# A nanobody against the strand edge and helix of FlbD

This site on the flagellar protein FlbD, from Candidatus Desantisbacteria, posed a mixed chemical problem. A strand edge offered backbone hydrogen bonds, a helix beside it exposed aliphatic side chains, and charged groups bordered both. A binder had to fit the hydrophobic surface without leaving polar partners unsatisfied. All structures and binding outcomes here were predicted by computer, not measured.

Target sequence: MVKVTRLNNSEFYINPHQIESIQATPDTIIALINGQKYIVKETVDELLGLIIKYRRTVAPTCLPPGNDVD

Starting nanobody: QVQLQESGGGLVMTGGSLRLSCAVSGRTSSPATFAWFRQAPGKEREFVSGMSDALGDTYSADSVKDRFTISRDKTKNTVYLQMNSLKPEDTAVYYCAAIDVFYIRLPRNERRYAYWGQGTQVTVSS

Numbering runs sequentially along each chain, without an antibody scheme. At the start, the nanobody's CDR3 paired with the backbone of the target's Glu20 and Ile22, while CDR2 rested against the helix bearing Leu48, Ile52 and Arg55. Each design mutated the incumbent, the best nanobody up to that point.

## The helix face and strand edge

The first design put methionine in place of Leu55, leucine in place of Val101 and tyrosine in place of Arg112. Leu55 had packed against the target's Leu48 and Ile52, Val101 against its Gln23, and Arg112 had formed a salt bridge with its Glu20. The prediction placed this design below the incumbent. No reliable pose emerged, so neither the lost charge nor either change in shape could be singled out.

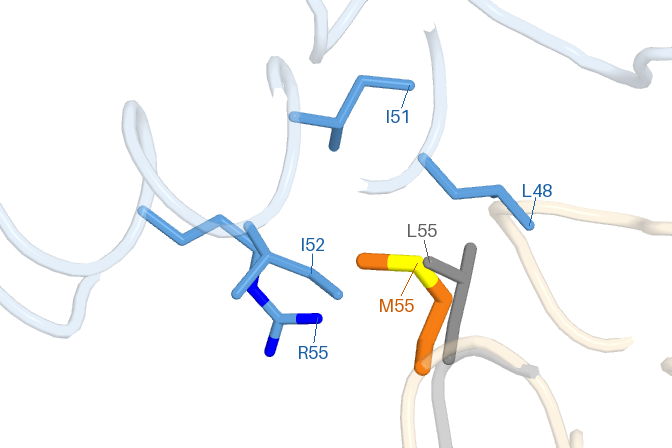
Methionine in place of Leu55 near the target's Leu48, Ile51, Ile52 and Arg55, with the old side chain gray, the new one orange and target residues blue. These views use one predicted model apiece and draw its polar contacts as dashes; the text counts only contacts that most of the models share.

Design 2 put leucine in place of Ile104, a CDR3 residue that lay against the target's Ile19 and Glu20 and shared a backbone hydrogen bond with the latter. The modelled interface became stronger, and this design became the incumbent. Leu104 kept the bond and packed on the target's Ile19, Ile22 and Ile51, while the nanobody's Leu55 exchanged Leu48 for Arg55. Branching one carbon farther from the backbone probably let leucine fit this isoleucine cluster better.

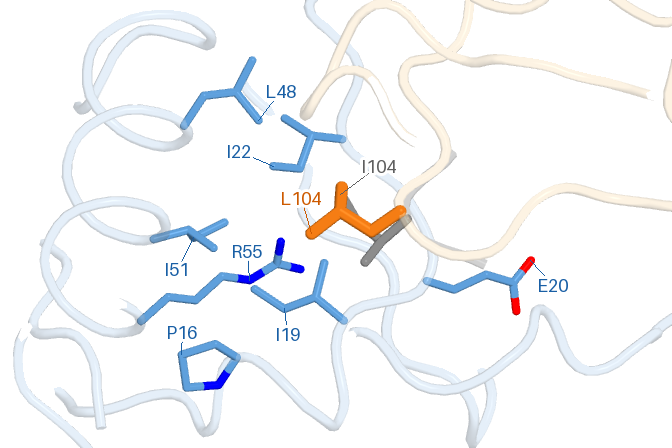
Leucine in place of Ile104, with the target's Ile19, Glu20, Ile22 and Ile51.

Design 3 introduced leucine in place of Phe102, methionine in place of Arg105 and alanine in place of Arg111. Phe102 had bonded to the backbone of the target's Ile22 and packed on Ile22, Val44 and Leu48. Arg105 had bonded to the target's His17 backbone and lain against Ile33 and Pro64, and Arg111 had paired with its Asp70. Predicted binding was worse than the incumbent's. Leu102 retained the backbone bond but packed only on Leu48, Met105 kept its packing without the hydrogen bond, and Ala111 made no lasting contact. Any of these losses could have contributed.

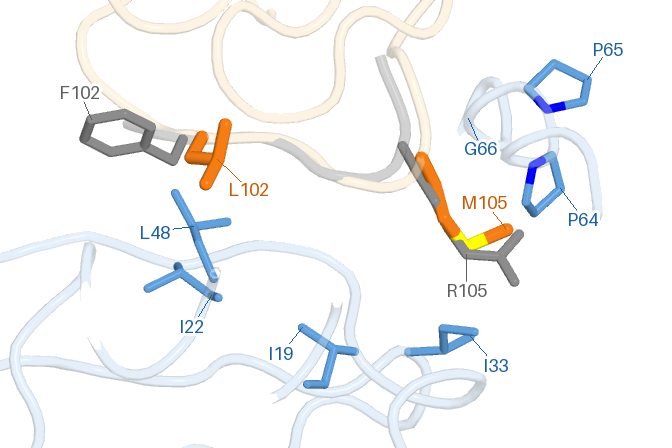
Methionine in place of Arg105 and leucine in place of Phe102, with the target's Ile22, Ile33, Leu48 and Pro64.

## CDR1 and the flanks of the CDR3 strand

Design 4 put leucine in place of Ala32, a CDR1 residue with no persistent target contact. The expected effect on affinity was severely detrimental. The complex could not be modelled with confidence, and contacts offered no explanation. The larger side chain may have crowded the nanobody's own loops.

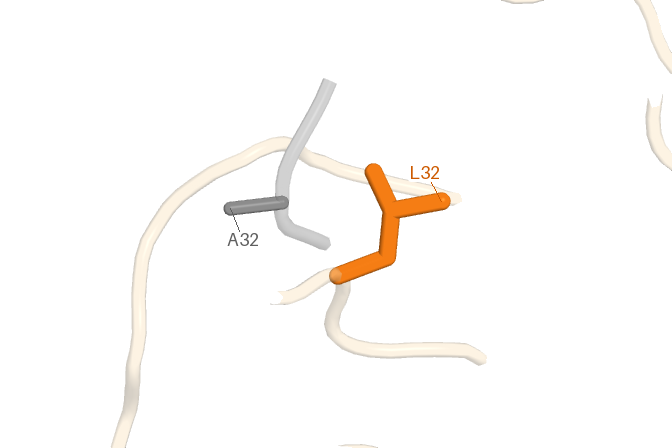
Leucine in place of Ala32, with no target residue close enough to be drawn.

Design 5 put isoleucine in place of Leu106, which only grazed the target's Gly66. Predicted binding increased, and the mutation was carried forward. Ile106 brushed the target's Pro65 and Gly66, and the nanobody's Arg108 gained a hydrogen bond to Asn67. With so little direct contact, the benefit may have come from a β-branched side chain steadying CDR3.

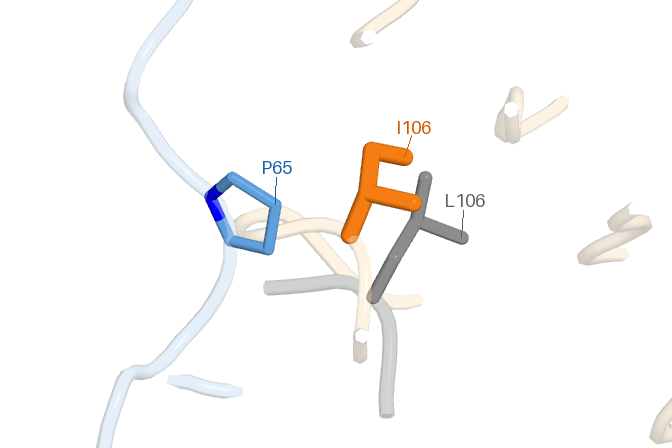
Isoleucine in place of Leu106, beside the target's Pro65.

Design 6 put threonine in place of Val101, which packed on the target's Gln23. The target was predicted to be bound less well than by the incumbent. Thr101 only skimmed the target's Ser21, Ile22 and Gln23, and the nanobody's Arg108 lost its bond to Asn67. Threonine has nearly valine's shape, so the likely cost was replacing a methyl with a hydroxyl that found no partner on the target.

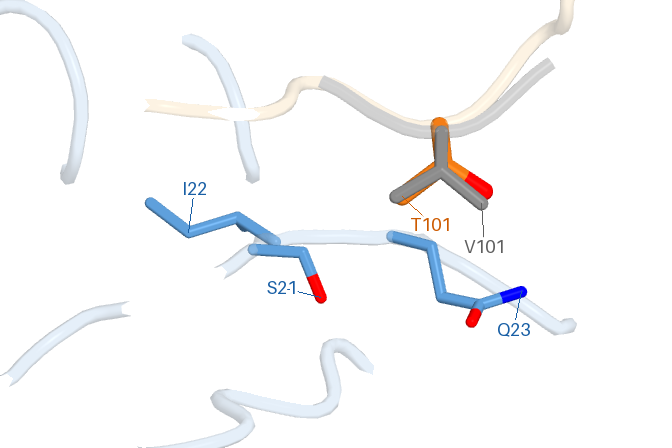
Threonine in place of Val101, with the target's Ser21, Ile22 and Gln23.

Design 7 put alanine in place of Pro31, a CDR1 residue that had no stable contact with the target. The model ranked it beneath the incumbent. Ala31 lightly touched the target's Val44 and Leu48, and the nanobody's Ser30, Ala54 and Tyr59 gained contacts with Asp45, Leu48 and Gly66 respectively, but Phe102 came off Val44. Removing proline may have loosened the loop at a cost these additions did not repay.

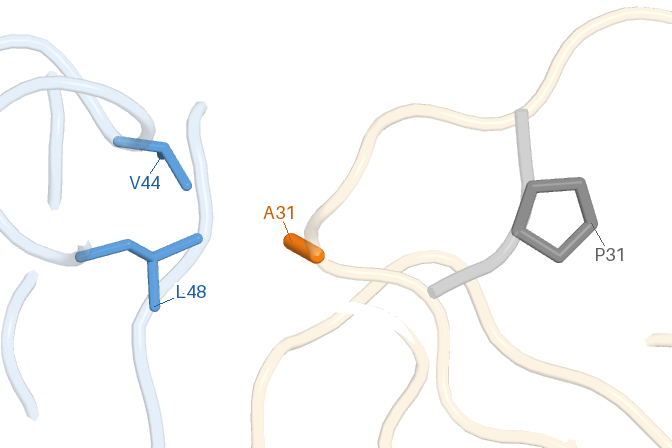
Alanine in place of Pro31 near the target's Val44 and Leu48, with the old binder laid onto the new pose.

## The helix and the C-terminal loop

Design 8 combined serine in place of Asp57, leucine in place of Tyr59 and valine in place of Phe102. Asp57 had formed a salt bridge with the target's Arg55, Tyr59 had rested on its Pro65, and Phe102 had spanned its Ile22, Val44 and Leu48. The computed interface became weaker. Ser57 and Leu59 made no sustained contact, and Val102 kept only the backbone bond to Ile22. The nanobody's Leu55 also moved from Ile52 and Arg55 to Leu48. Shortening three side chains together probably gave up too much packing, though their shares could not be separated.

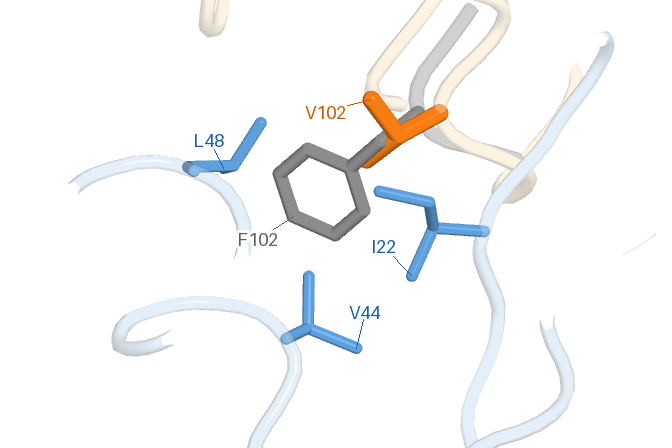
Valine in place of Phe102, with the target's Ile22, Val44 and Leu48.

Design 9 put tyrosine in place of Pro107, a CDR3 residue without a regular target partner. Binding was expected to be poorer than the incumbent's. Tyr107 packed on the target's Glu20 and Gly66, and the nanobody's Ile106 gained a backbone bond to Gly66, while Leu55 left Ile52. Proline's restraint on the loop was perhaps worth more than the added surface.

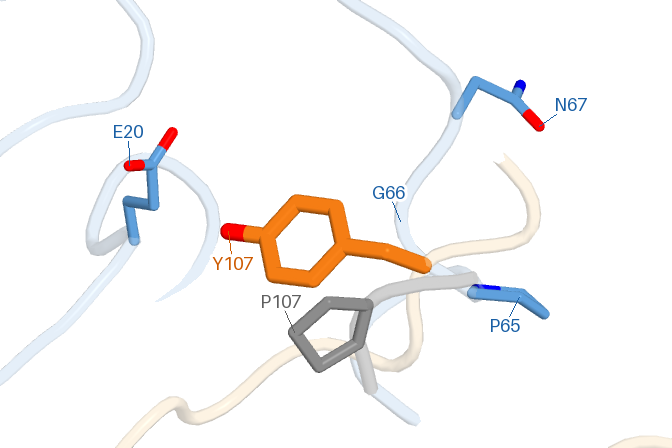
Tyrosine in place of Pro107, with the target's Glu20, Pro65, Gly66 and Asn67.

Design 10 put tryptophan in place of Tyr59, which lay against the target's Pro65. No appreciable effect on affinity was predicted, and the incumbent stayed. Trp59 covered the same proline, and the nanobody's Ile106 gained a backbone bond to Gly66. Either aromatic ring apparently gave the proline an adequate face to rest on.

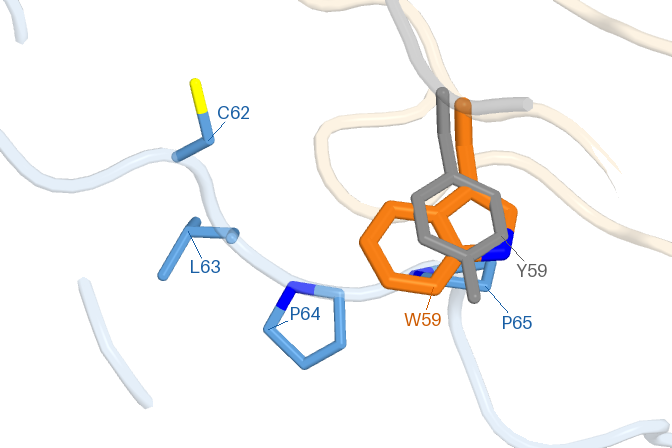
Tryptophan in place of Tyr59, with the target's Cys62, Leu63, Pro64 and Pro65.

Design 11 put valine in place of Ala54, a CDR2 residue at the very edge of the target's Leu48. Computed binding decreased. Val54 packed on Leu48 and the nanobody's Asn109 bonded to Asp70, but Phe102 lost its packing on Ile22 and Arg108 its bond to Asn67. Extra bulk against the helix may have nudged CDR3 out of its fit along the strand.

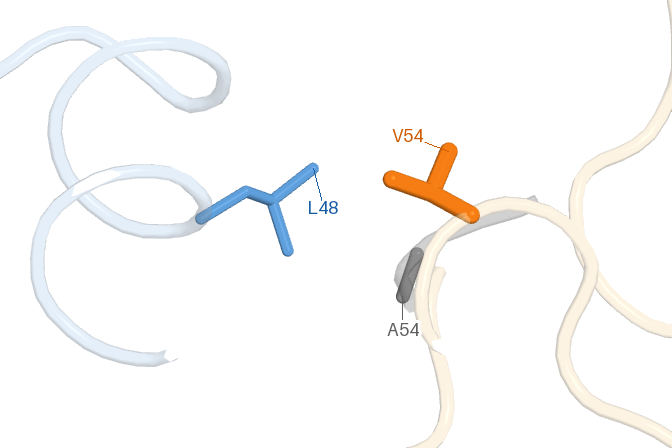
Valine in place of Ala54, beside the target's Leu48.

## The isoleucine cluster and the helix's arginine

Design 12 put lysine in place of Leu104, which sat among the target's Ile19, Ile22 and Ile51 and bonded to the Glu20 backbone. The target was expected to be bound far worse than by the incumbent. No dependable pose was found. Lysine would probably have had to bury its charge among hydrocarbon side chains, a penalty that the nearby glutamate apparently could not offset.

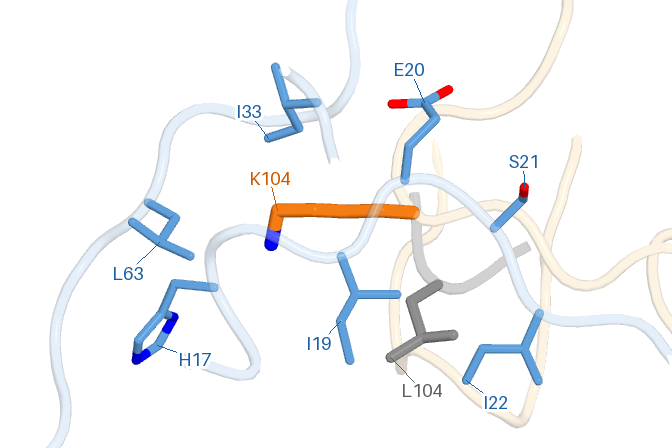
Lysine in place of Leu104, with the target's His17, Ile19, Glu20 and Ile22.

Design 13 put glycine in place of Leu55, which packed on the target's Ile51, Ile52 and Arg55. The prediction put it far below the incumbent. Here too the pose was uncertain. Deleting the side chain presumably removed CDR2's main hydrophobic hold on the helix, and may also have made the loop more mobile.

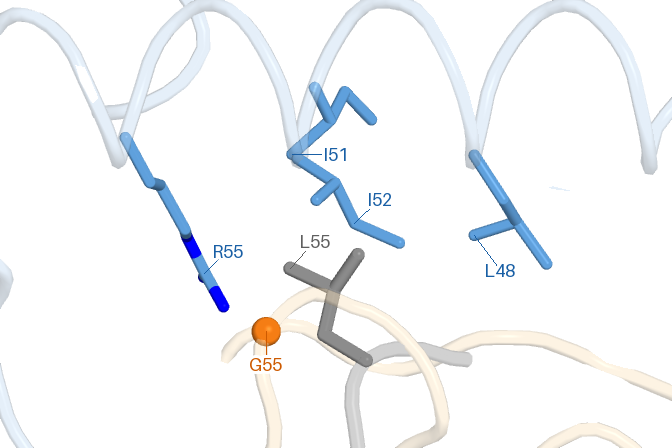
Glycine in place of Leu55, with the target's Leu48, Ile51, Ile52 and Arg55.

Design 14 put leucine in place of Asp57, the salt-bridge partner of the target's Arg55. The modelled interface was neither clearly stronger nor weaker, and aspartate was retained. Leu57 made no consistent contact, and the nanobody's Arg108 lost its bond to Asn67. The salt bridge seemed to contribute little, as is common when water competes for both charges.

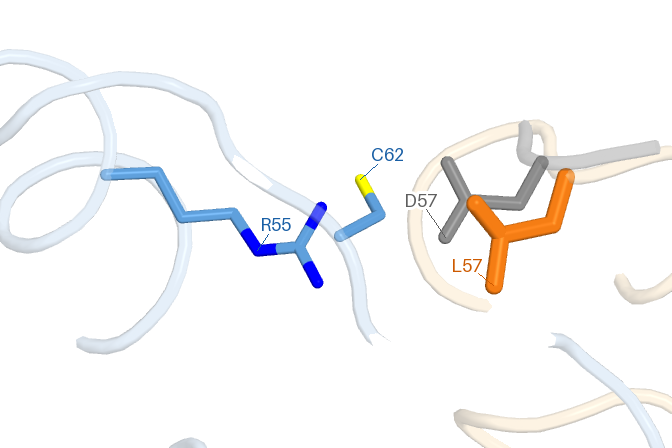
Leucine in place of Asp57, with the target's Arg55 and Cys62.

## Where the three loops met the target

Design 15 introduced phenylalanine in place of both Ala54 and Leu104, and glutamine in place of Asn109. Ala54 had grazed the target's Leu48, Leu104 had occupied its isoleucine cluster, and Asn109 had brushed its Asp70. Predicted binding fell short of the incumbent's. Phe54 spread over the target's Leu48, Ile51, Ile52 and Arg55, while Phe104 and Gln109 kept their predecessors' contacts. However, the pose shifted, and the nanobody lost Asp57's salt bridge, Tyr59's contact with Pro65 and Phe102's packing on Ile22. The rings may have pried the partners apart, but no single mutation could be blamed.

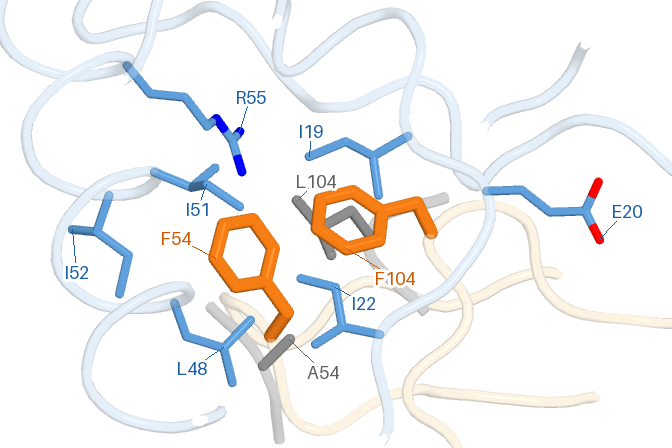
Phenylalanine in place of Leu104 and Ala54, with the target's Ile19, Ile22, Leu48, Ile51, Ile52 and Arg55.

Design 16 combined alanine in place of Pro31, glycine in place of Ala54 and leucine in place of Phe102. Pro31 had made no lasting contact, Ala54 had just reached the target's Leu48, and Phe102 had packed on its Ile22, Val44 and Leu48. The predicted effect on affinity was beneficial, and all three mutations entered the incumbent. Ala31 now packed on the target's Val44, Gly54 skimmed Leu48 and Ile52, and Leu102 kept the Ile22 backbone bond and the packing on Leu48. The nanobody's Leu55 traded Arg55 for Leu48, Tyr59 left Pro65 and Tyr103 left Glu20.

Ala31 had lowered predicted binding alone, and Leu102 had been part of an unfavorable trio. The smaller residues may together have let the loops settle closer, with Ala31 taking over the Val44 contact from Phe102. Gly54 was never tried alone, so the credit belonged to the combination.

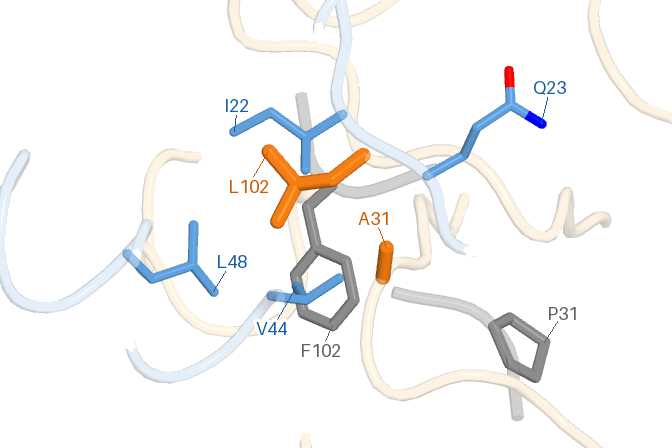
Leucine in place of Phe102 and alanine in place of Pro31, with the target's Ile22, Gln23, Val44 and Leu48.

Design 17 put asparagine in place of Ser52, a CDR2 residue with no steady hold on the target. Modelled binding rose, and the mutation was kept. Asn52 made no lasting target contact either, but the nanobody's Leu55 regained its packing on Arg55. The effect was probably indirect, perhaps through hydrogen bonds that shaped CDR2.

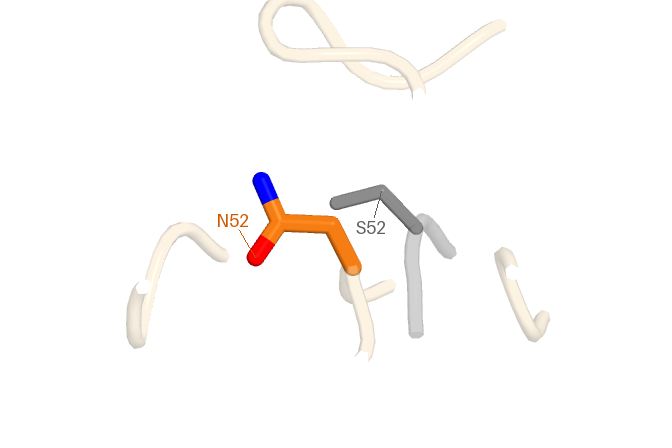
Asparagine in place of Ser52, with no target residue near enough to be drawn.

## The resulting interface

Design 17 was the best overall, with a confidently modelled interface and far better predicted binding than the starting nanobody. It carried the mutations to Ala31, Asn52, Gly54, Leu102, Leu104 and Ile106.

Final nanobody: QVQLQESGGGLVMTGGSLRLSCAVSGRTSSAATFAWFRQAPGKEREFVSGMNDGLGDTYSADSVKDRFTISRDKTKNTVYLQMNSLKPEDTAVYYCAAIDVLYLRIPRNERRYAYWGQGTQVTVSS

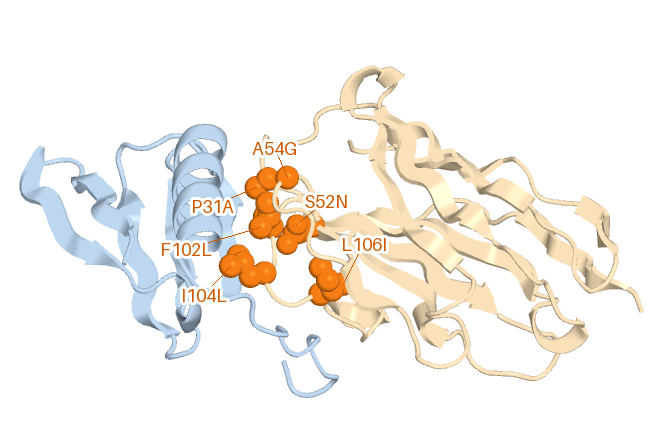
The whole final complex, with the target pale blue, the nanobody pale orange and the side chains that differ from the start as orange spheres.

The predictions favored two hydrophobic anchors: the nanobody's Leu104 by the target's Ile19, and its Leu55 across Leu48, Ile51, Ile52 and Arg55. Nanobody positions 102 and 104 paired with the backbone of the target's Ile22 and Glu20, supported by Val101 on Gln23, Tyr103 on Ser21 and Arg105 on Ile33. Valine was preferred to threonine at 101. Small residues at 31 and 54 were favored as a set with leucine at 102, and Asn52 and Ile106 helped despite little or no direct contact. At the rim, the nanobody's position 59 accepted either tyrosine or tryptophan, and Asp57's salt bridge appeared dispensable.

The predictions argued against burying a charge at nanobody position 104, removing the side chain at 55, adding bulk at 32 or 54, and exchanging Pro107 for tyrosine. They favored a close aliphatic fit that preserved the strand pairing over larger side chains that merely touched more of the target.